# Nanobody mutations against a DUF4440 domain-containing protein

A protein surface that mixes nonpolar side chains with glutamates and arginines poses a chemical problem: a binder must cover the greasy parts without burying charges that have no partner. The site studied here, on a DUF4440 domain-containing protein from Actinomycetes, presented such a mixture across its strands and helices.

Target sequence: MTTTDQRPVPSGTSTSSLAPQDPRSVEQLVAPVARRAVEIVRDMRPENSLSRLVTPEVGQHLARRAALTRRLRASTGYAPTRQLEVTGVRICVVNARTVEASCVLREPDRARFLAMRWELRHSGWRVTVLEIG

Starting nanobody (VHH): EVQLVESGGGVVQPGRSLRLSCAASGFTFSDYFMHWVRQAPGKGLEWIGNIFSRGFAIYNPSLKSLVTISRDDSTNTLYLQMNSLRAEDTAIYYCARGSFRGFYGPGGYAYWGKGTLVTVSS

The predicted pose of the binder on its target:
Amino acid sequence: MTTTDQRPVPSGTSTSSLAPQDPRSVEQLVAPVARRAVEIVRDMRPENSLSRLVTPEVGQHLARRAALTRRLRASTGYAPTRQLEVTGVRICVVNARTVEASCVLREPDRARFLAMRWELRHSGWRVTVLEIG
Amino acid sequence: EVQLVESGGGVVQPGRSLRLSCAASGFTFSDYFMHWVRQAPGKGLEWIGNIFSRGFAIYNPSLKSLVTISRDDSTNTLYLQMNSLRAEDTAIYYCARGSFRGFYGPGGYAYWGKGTLVTVSS
């Protein structure tokens, strides 16, 4: 019988126990941030609700997209779906200060991508580039 | 100037395979996230998949078993392999450059090629 590594099965342990500056800690943030970004763009969430996690440029980008949604609603009666499934989260740790991430956005009649670049700043990890397909 | 040129389209019989190419110039290709998108006649744009600057891909779940995206950074070329083609795969296929690149890349605007037409018919 070979010696096996016998660690207790973690119970109650979560990925939130990673050090905040560990680039792997970004993975758990990808889906929640992606959901919130889509909700902002759909004009269903306050534009500043991601202000601690995105750069001002990304925040302004999301705000511009939300404004476009409001204009479409006013001119056409457009009502975005409330349904969203975020799946397929993948990250690539570029280095200790940079993570690239992507996921699939599933909506009732289509799938889209969402892509992010995260950079470690003095204030913590921030999304510096965000693109929704 | 950024240029993306798709090629490899044409008329093919159902059930056959086809490989599309996208020749990229005017930017450091290896720094960018690249996409394939298609538009069937009278339909909206459908995202097929993308490939990271480090060469692994994410796909639209509805197409995942039918397509493979790859890139060759030494020739600045993006590829789309399509298998078991059906009439519903008739579309103009576009490659597009994403909005970000690796650690040092600026976020840019997406650029699209002019597309290549694939017609699946007997």
């Amino acid at each position: 019988m070979t010696t096996t590594d016998q660690r207790p099965v973690p119970s109650g342990t979560s990925t939130s126990s990673l050090a905040p500056q560990d680039p792997r800690s970004v993975e758990q943030l990808v889906a929640p941030v992606a959901r919130r970004a889509v909700e902002i763009v759909r004009d269903m969430r306050p534009e500043n609700s991601l202000s601690r996690l995105v750069t001002p440029e990304v925040g302004q980008h999301l705000a511009r997209r939300a404004a476009l949604t409001r204009r479409l609603r006013a001119s056409t009666g457009y009502a975005p779906t409330r349904q969203l499934e975020v799946t397929g989260v993948r990250i690539c740790v570029v280095n200790a200060r940079t993570v690239e991430a992507s996921c699939v956005l599933r909506e009732p009649d289509r799938a889209r991508f969402l892509a992010m670049r995260w950079e470690l700043r003095h204030s913590g990890w921030r999304v510096t580039v965000l693109e929704i397909g | 100037e950024v240029q993306l040129v798709e090629s490899g389209g044409g008329v093919v019989q159902p059930g056959r395979s086809l490989r599309l190419s996208c020749a990229a110039s005017g930017f450091t290709f290896s720094d960018y996230f690249m996409h394939w998108v298609r538009q069937a006649p009278g339909k909206g744009l459908e995202w097929i998949g993308n490939i990271f600057s480090r060469g692994f891909a994410i796909y639209n779940p509805s197409l995942k078993s039918l397509v493979t995206i790859s890139r060759d950074d030494s020739t600045n070329t993006l590829y789309l392999q399509m298998n078991s083609l059906r009439a519903e795969d008739t579309a103009i296929y576009y490659c597009a450059r994403g909005s970000f690149r690796g650690f040092y890349g600026p976020g840019g605007y997406a650029y699209w090629g002019k597309g290549t037409l694939v017609t699946v018919s007997s």

All structures and mutation effects were inferred from a model's predictions of the interface, not measured. Numbering is sequential along each chain rather than by an antibody scheme. Each design was built on, and compared with, the best one so far, called the baseline.

## Y104F

Y104F, in CDR3, likely left complex formation unaffected. Without the hydroxyl, the ring lay against target E131. The starting nanobody could not be placed reliably, so there were no earlier contacts to compare. It remained the baseline.

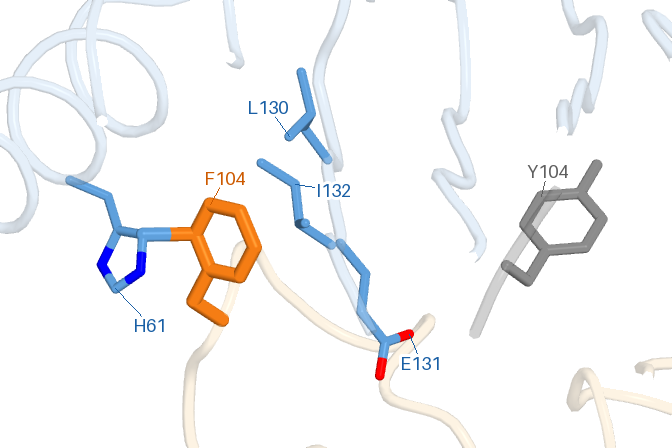
Y104F near target H61, L130 and E131, with the old binder laid onto the new pose (old side chain gray, new orange, target residues blue). The close-ups each come from a single predicted structure, whose polar contacts are dashed; the text follows the consensus of the predictions, so the two can differ.

## H35M

Tried H35M in CDR1; binding to the target rose sharply, per the model. The nanobody now took a defined position, with M35 against F113 on a target strand. A flexible, nonpolar thioether plausibly suited that ring better than histidine did in this sequence. This design became the baseline.

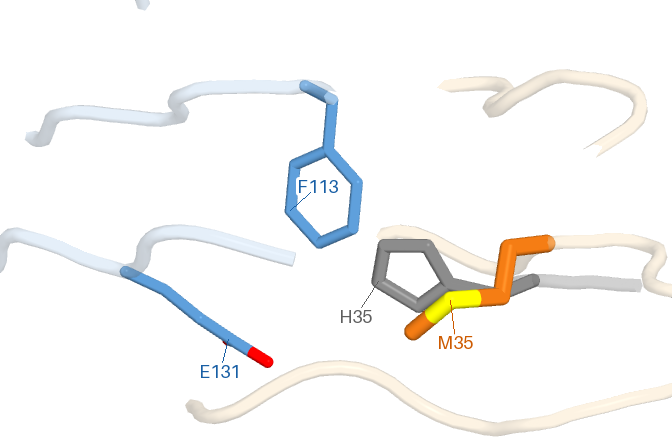
H35M beside target F113 and E131.

## G98Y

The model suggested that G98Y, in CDR3, left affinity lower than before. Glycine had only grazed target E131, whereas tyrosine rested on it. In CDR2, binder F52 traded target A115 for A101, and binder I58 reached target C103. These added contacts did not explain the decline, and the mutation was dropped.

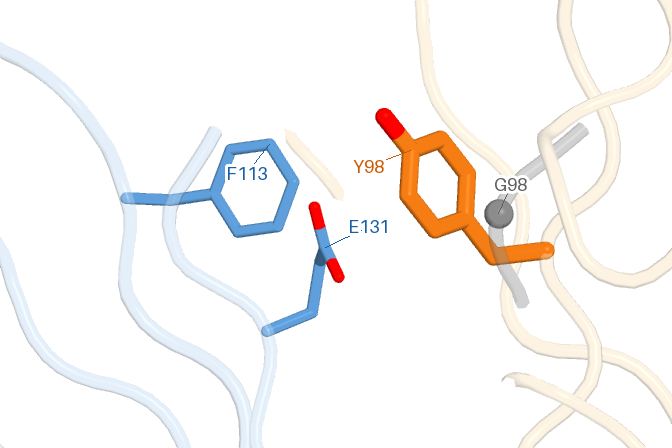
G98Y with target F113 and E131.

## G98A

With G98A, the binder likely ranked far below the baseline. The light touch on target E131 gave way to a complex that could not be modelled with confidence. Glycine may have allowed a useful CDR3 backbone shape; bulk alone was a poor explanation, since tyrosine had cost less. G98 stayed.

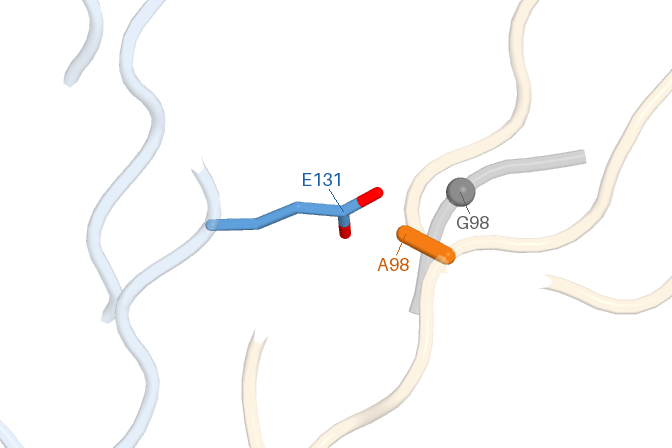
G98A next to target E131.

## F52M

When F52M was introduced into CDR2, predicted binding was essentially unchanged. Phenylalanine had covered target S102 and A115; methionine lay on E100 and A101 instead, while binder I58 gained target C103. One nonpolar side chain apparently stood in for another on these strands. The baseline kept F52.

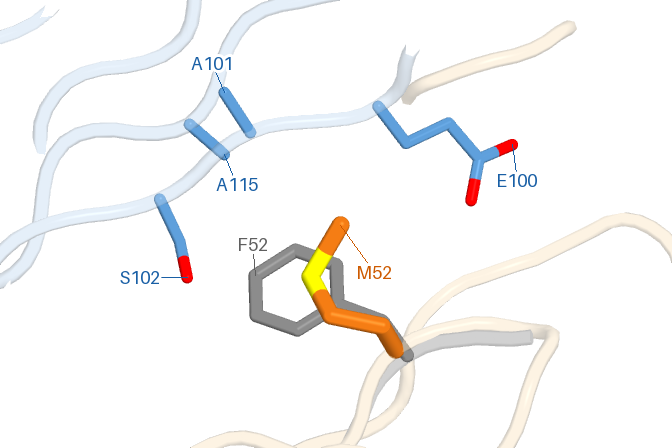
F52M among target E100, A101, S102 and A115.

## F33M

F33M, in CDR1, likely disfavored complex formation strongly. The ring had sat against target F113 and A115, but methionine merely brushed A115 and E131. Binder F56 also left target I91, and binder A57 lost its backbone hydrogen bond to target R90. A flat, rigid ring may have braced the wider interface, and F33 was retained.

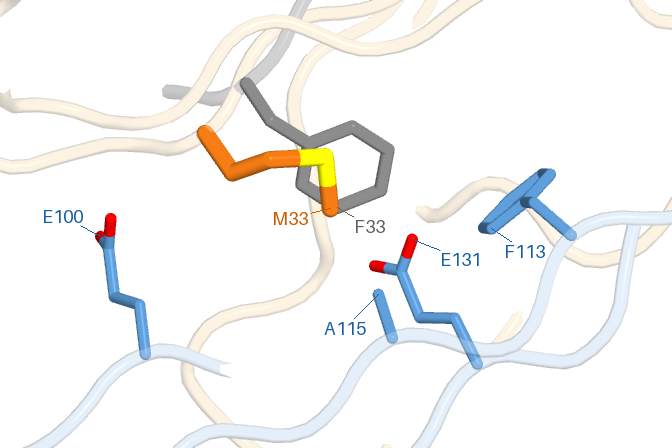
F33M with target E100, F113, A115 and E131.

## F52L, R54G, F100G and Y104F

Tried F52L and R54G in CDR2 with F100G and Y104F in CDR3; binding dropped steeply, per the model. No dependable complex remained. Previously, binder F52 had met target S102 and A115, binder R54 target C92, and binder Y104 target H61. The glycines removed packing surface and may have loosened both loops, but no single mutation could be blamed. None was kept.

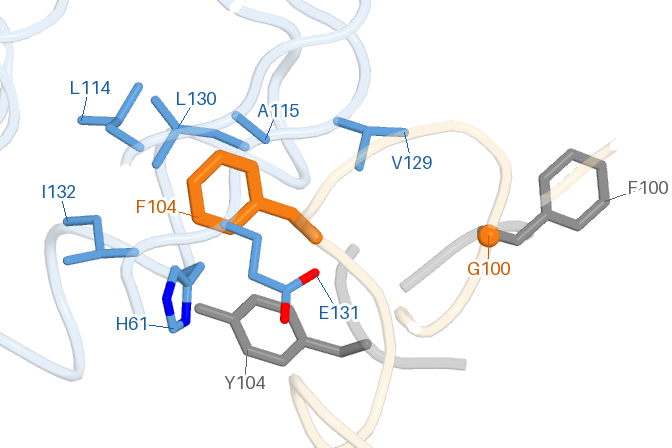
Y104F and F100G near target H61, V129 and E131, with the variant laid onto the earlier pose.

## F52S

The model suggested that F52S left affinity far lower than before. Packing on target S102 and A115 shrank to a glancing contact with E100. The nanobody shifted, separating its F33 from target F113 and its F56 from target I91. Since methionine had been tolerated, serine was probably too small or too polar. It was discarded.

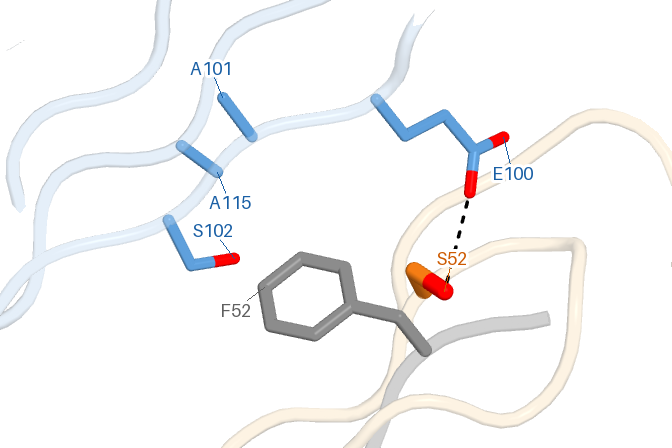
F52S beside target E100, A101, S102 and A115.

## I58R

With I58R in CDR2, the binder likely ranked far below the baseline. Isoleucine had lain against target R90 and V104, and the mutant had no reliable placement. A positive charge beside R90, replacing a compact hydrophobic group, was a plausible cause. I58 stayed.

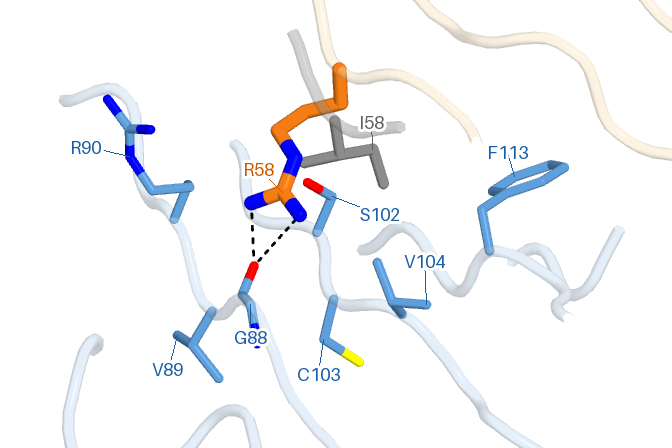
I58R among target R90, S102, C103 and V104.

## F56Q

When F56Q was introduced into CDR2, predicted binding was greatly weakened. The ring had stretched along target strand residues R90, I91 and C92; with glutamine, the docking became uncertain. A polar amide probably could not replace that nonpolar cover. The baseline was unchanged.

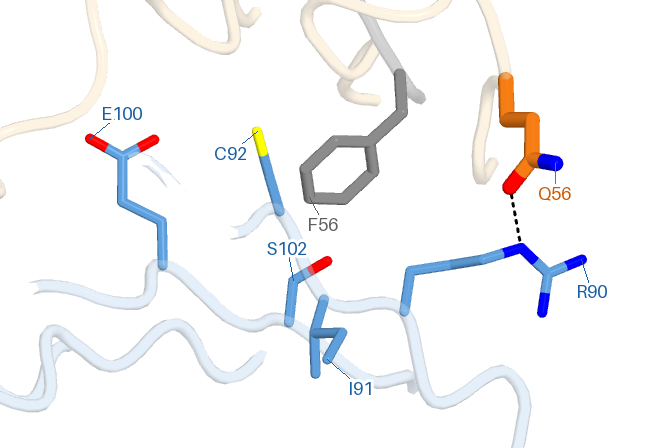
F56Q alongside target R90, I91 and C92.

## F33Y

F33Y likely made little difference to complex formation. Tyrosine preserved the packing on target F113 and A115 and both touched and hydrogen-bonded to E131, while binder Y104 lost target H61. Set beside F33M, this suggested that the ring mattered more than an added polar bond. Tyrosine was not carried forward.

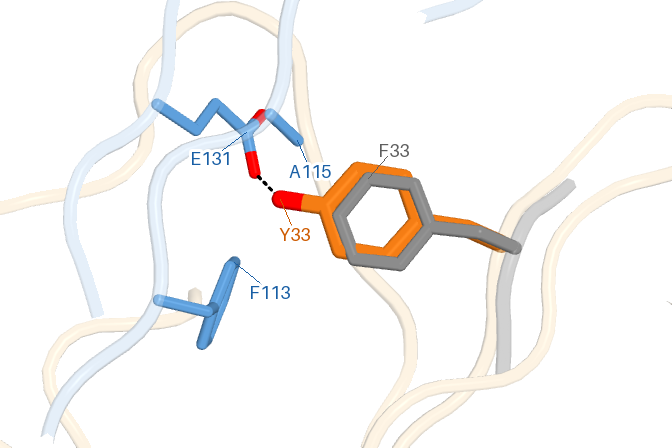
F33Y with target F113, A115 and E131.

## F33R, S53H, I58L and F103H

Tried F33R, S53H, I58L and F103H, spanning all three CDRs; binding fell heavily, per the model. The nanobody no longer docked convincingly. Besides altering the packing residues F33 and I58, the set replaced the serine hydrogen-bonded to target E100 and the phenylalanine lying on target V129, L130 and E131. Losing the F33 ring may have contributed, though the effects were inseparable. All were dropped.

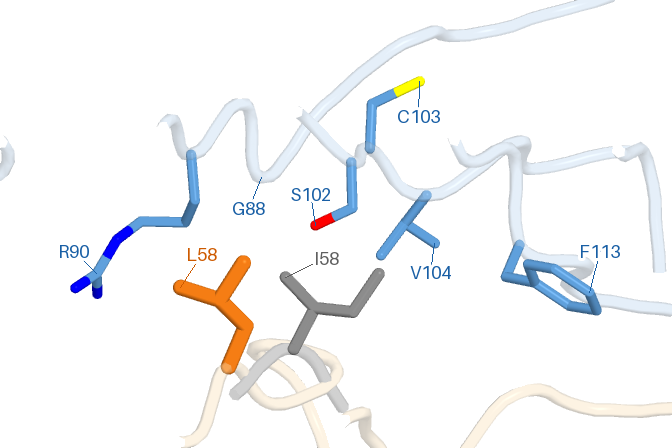
I58L near target R90, C103, V104 and F113.

## Y104H

The model suggested that Y104H left affinity about where it was. Tyrosine had leaned on H61 in a target helix; histidine found no lasting partner, and binder F56 lost target I91. Both contacts therefore seemed dispensable. The baseline kept Y104.

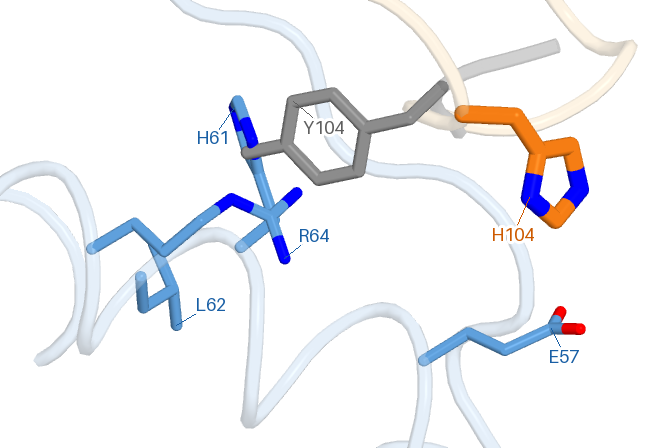
Y104H near target E57, H61, L62 and R64.

## S53A, F100R, G102D and F103W

With S53A in CDR2 and F100R, G102D and F103W in CDR3, the binder likely ranked far below the baseline. No clear binding arrangement emerged. Alanine removed a hydroxyl where serine had bonded to target E100, new charges replaced residues that had skimmed target V129, and tryptophan enlarged the ring that had covered target V129 through E131. Any of these could have hurt, and none was retained.

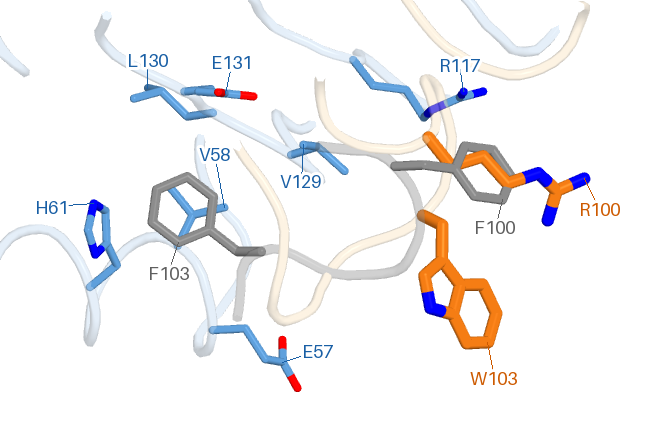
F103W and F100R near target H61, V129, L130 and E131, with the variant laid onto the earlier pose.

## M35H, F52D, R54S and A110G

When M35H, F52D, R54S and A110G were introduced together, predicted binding was severely weakened. The old residues at 35, 52 and 54 had collectively covered target F113, S102, A115 and C92, while A110 in CDR3 had grazed target E131. The mutant could not be positioned reliably. Aspartate near target E100 might have been repelled, but this was not isolated. The baseline stood.

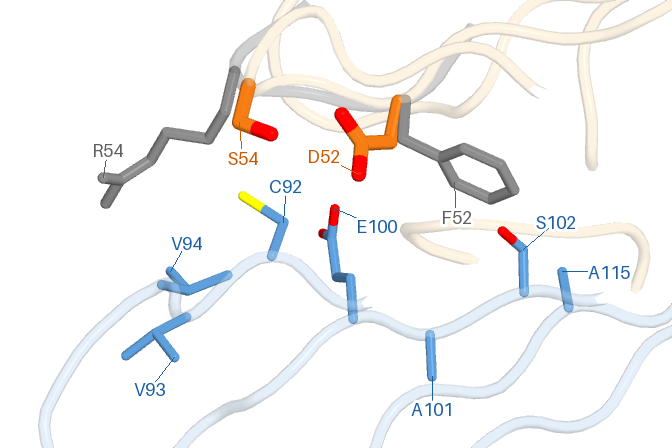
F52D and R54S near target C92, V94, E100 and S102, with the variant laid onto the earlier pose.

## M35H, F52M, R54M and F56L

Together, M35H, F52M, R54M and F56L likely favored complex formation. The nanobody shifted, and its M52 spread over target R90, I91, E100, A101 and S102. Binder M54 kept target C92 and added V94, binder L56 retained only target R90, and the restored H35 still met target F113.

Binder S53 gained a backbone hydrogen bond to target E100, and binder F33 moved from target F113 to E100 and A101. Binder N50 and Y104 lost target F113 and H61, respectively. Flexible, nonpolar CDR2 side chains may have fitted the strands more closely, although the gain belonged to the set as a whole. This design became the baseline.

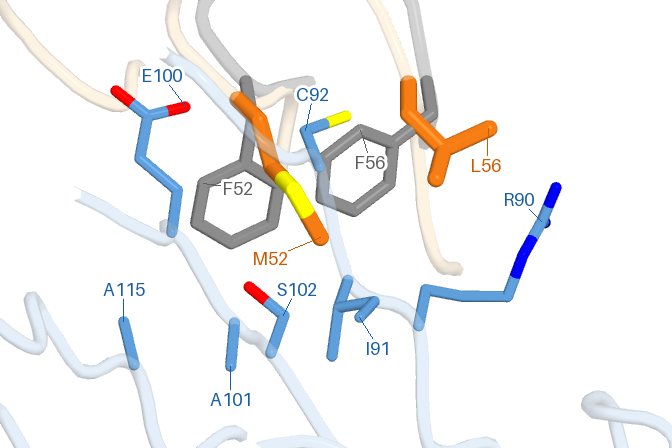
F52M and F56L with target R90, I91, E100, A101 and S102.

## G98Y on the H35, M52, M54, L56 baseline

Tried G98Y again; binding rose sharply, per the model. Where glycine had scarcely reached target E131, tyrosine packed against F113, E131 and G133. The nanobody shifted again: its F33 exchanged target A101 for M116 and E131, and its F100 reached target helix residue E57, although its S99 lost a backbone hydrogen bond to target E131.

The same mutation had been unfavorable earlier. Histidine at 35, the altered CDR2, or both may have let the ring settle against target F113. Y98 was kept.

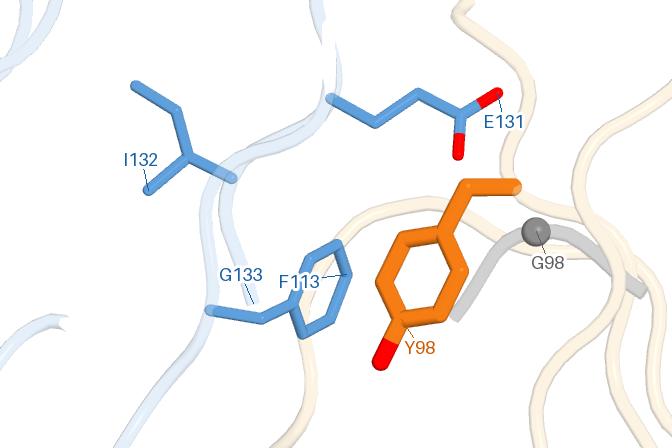
G98Y beside target F113, E131, I132 and G133.

## The resulting design and its interface

The best design of the series differed from the start by F52M, R54M, F56L and G98Y. It was predicted to bind far better, with a confidently modelled interface.

Final nanobody: EVQLVESGGGVVQPGRSLRLSCAASGFTFSDYFMHWVRQAPGKGLEWIGNIMSMGLAIYNPSLKSLVTISRDDSTNTLYLQMNSLRAEDTAIYYCARYSFRGFYGPGGYAYWGKGTLVTVSS

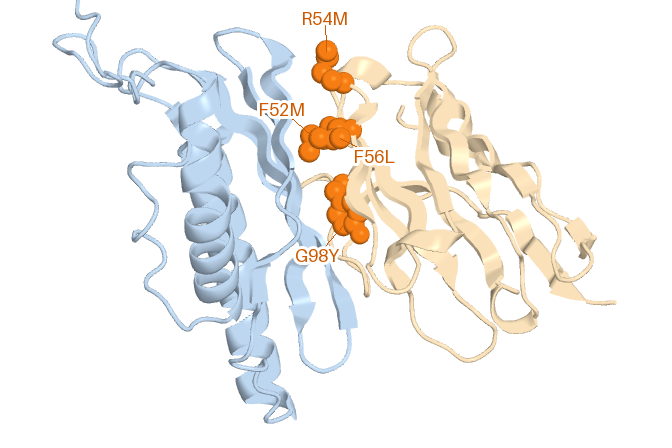
The whole final complex, with the target pale blue, the binder pale orange and the side chains that differ from the start as orange spheres.

The predictions favored broad, uncharged cover of the target's strands. At binder position 33 they favored an aromatic ring near target A115, and at 52 a large nonpolar side chain near target S102. Hydrophobic residues at 56 and 58 suited the area around target R90. Methionine at 54 covered target C92 and V94, though it was tested only in combination. Tyrosine at 98, against target F113 and E131, helped with H35 and the altered CDR2 but hurt with M35 and the original loop, so these positions are best judged together.

Polar partners accompanied this packing in the final model: binder H35, N50 and S53 hydrogen-bonded to target E131, S102 and E100, respectively, and binder D31 made a backbone hydrogen bond to target R117. Framework W47 and P61 lay on target V104, while binder F100 and Y104 met the helical part of the site, where position 104 had seemed tolerant in earlier designs.

The predictions argued against losing the ring at 33, serine at 52, glutamine at 56, arginine at 58 and, in the one setting tried, alanine at 98. Overall, they favored aromatic and flexible nonpolar side chains over the strands, with neutral hydrogen-bonding groups meeting the target's glutamates.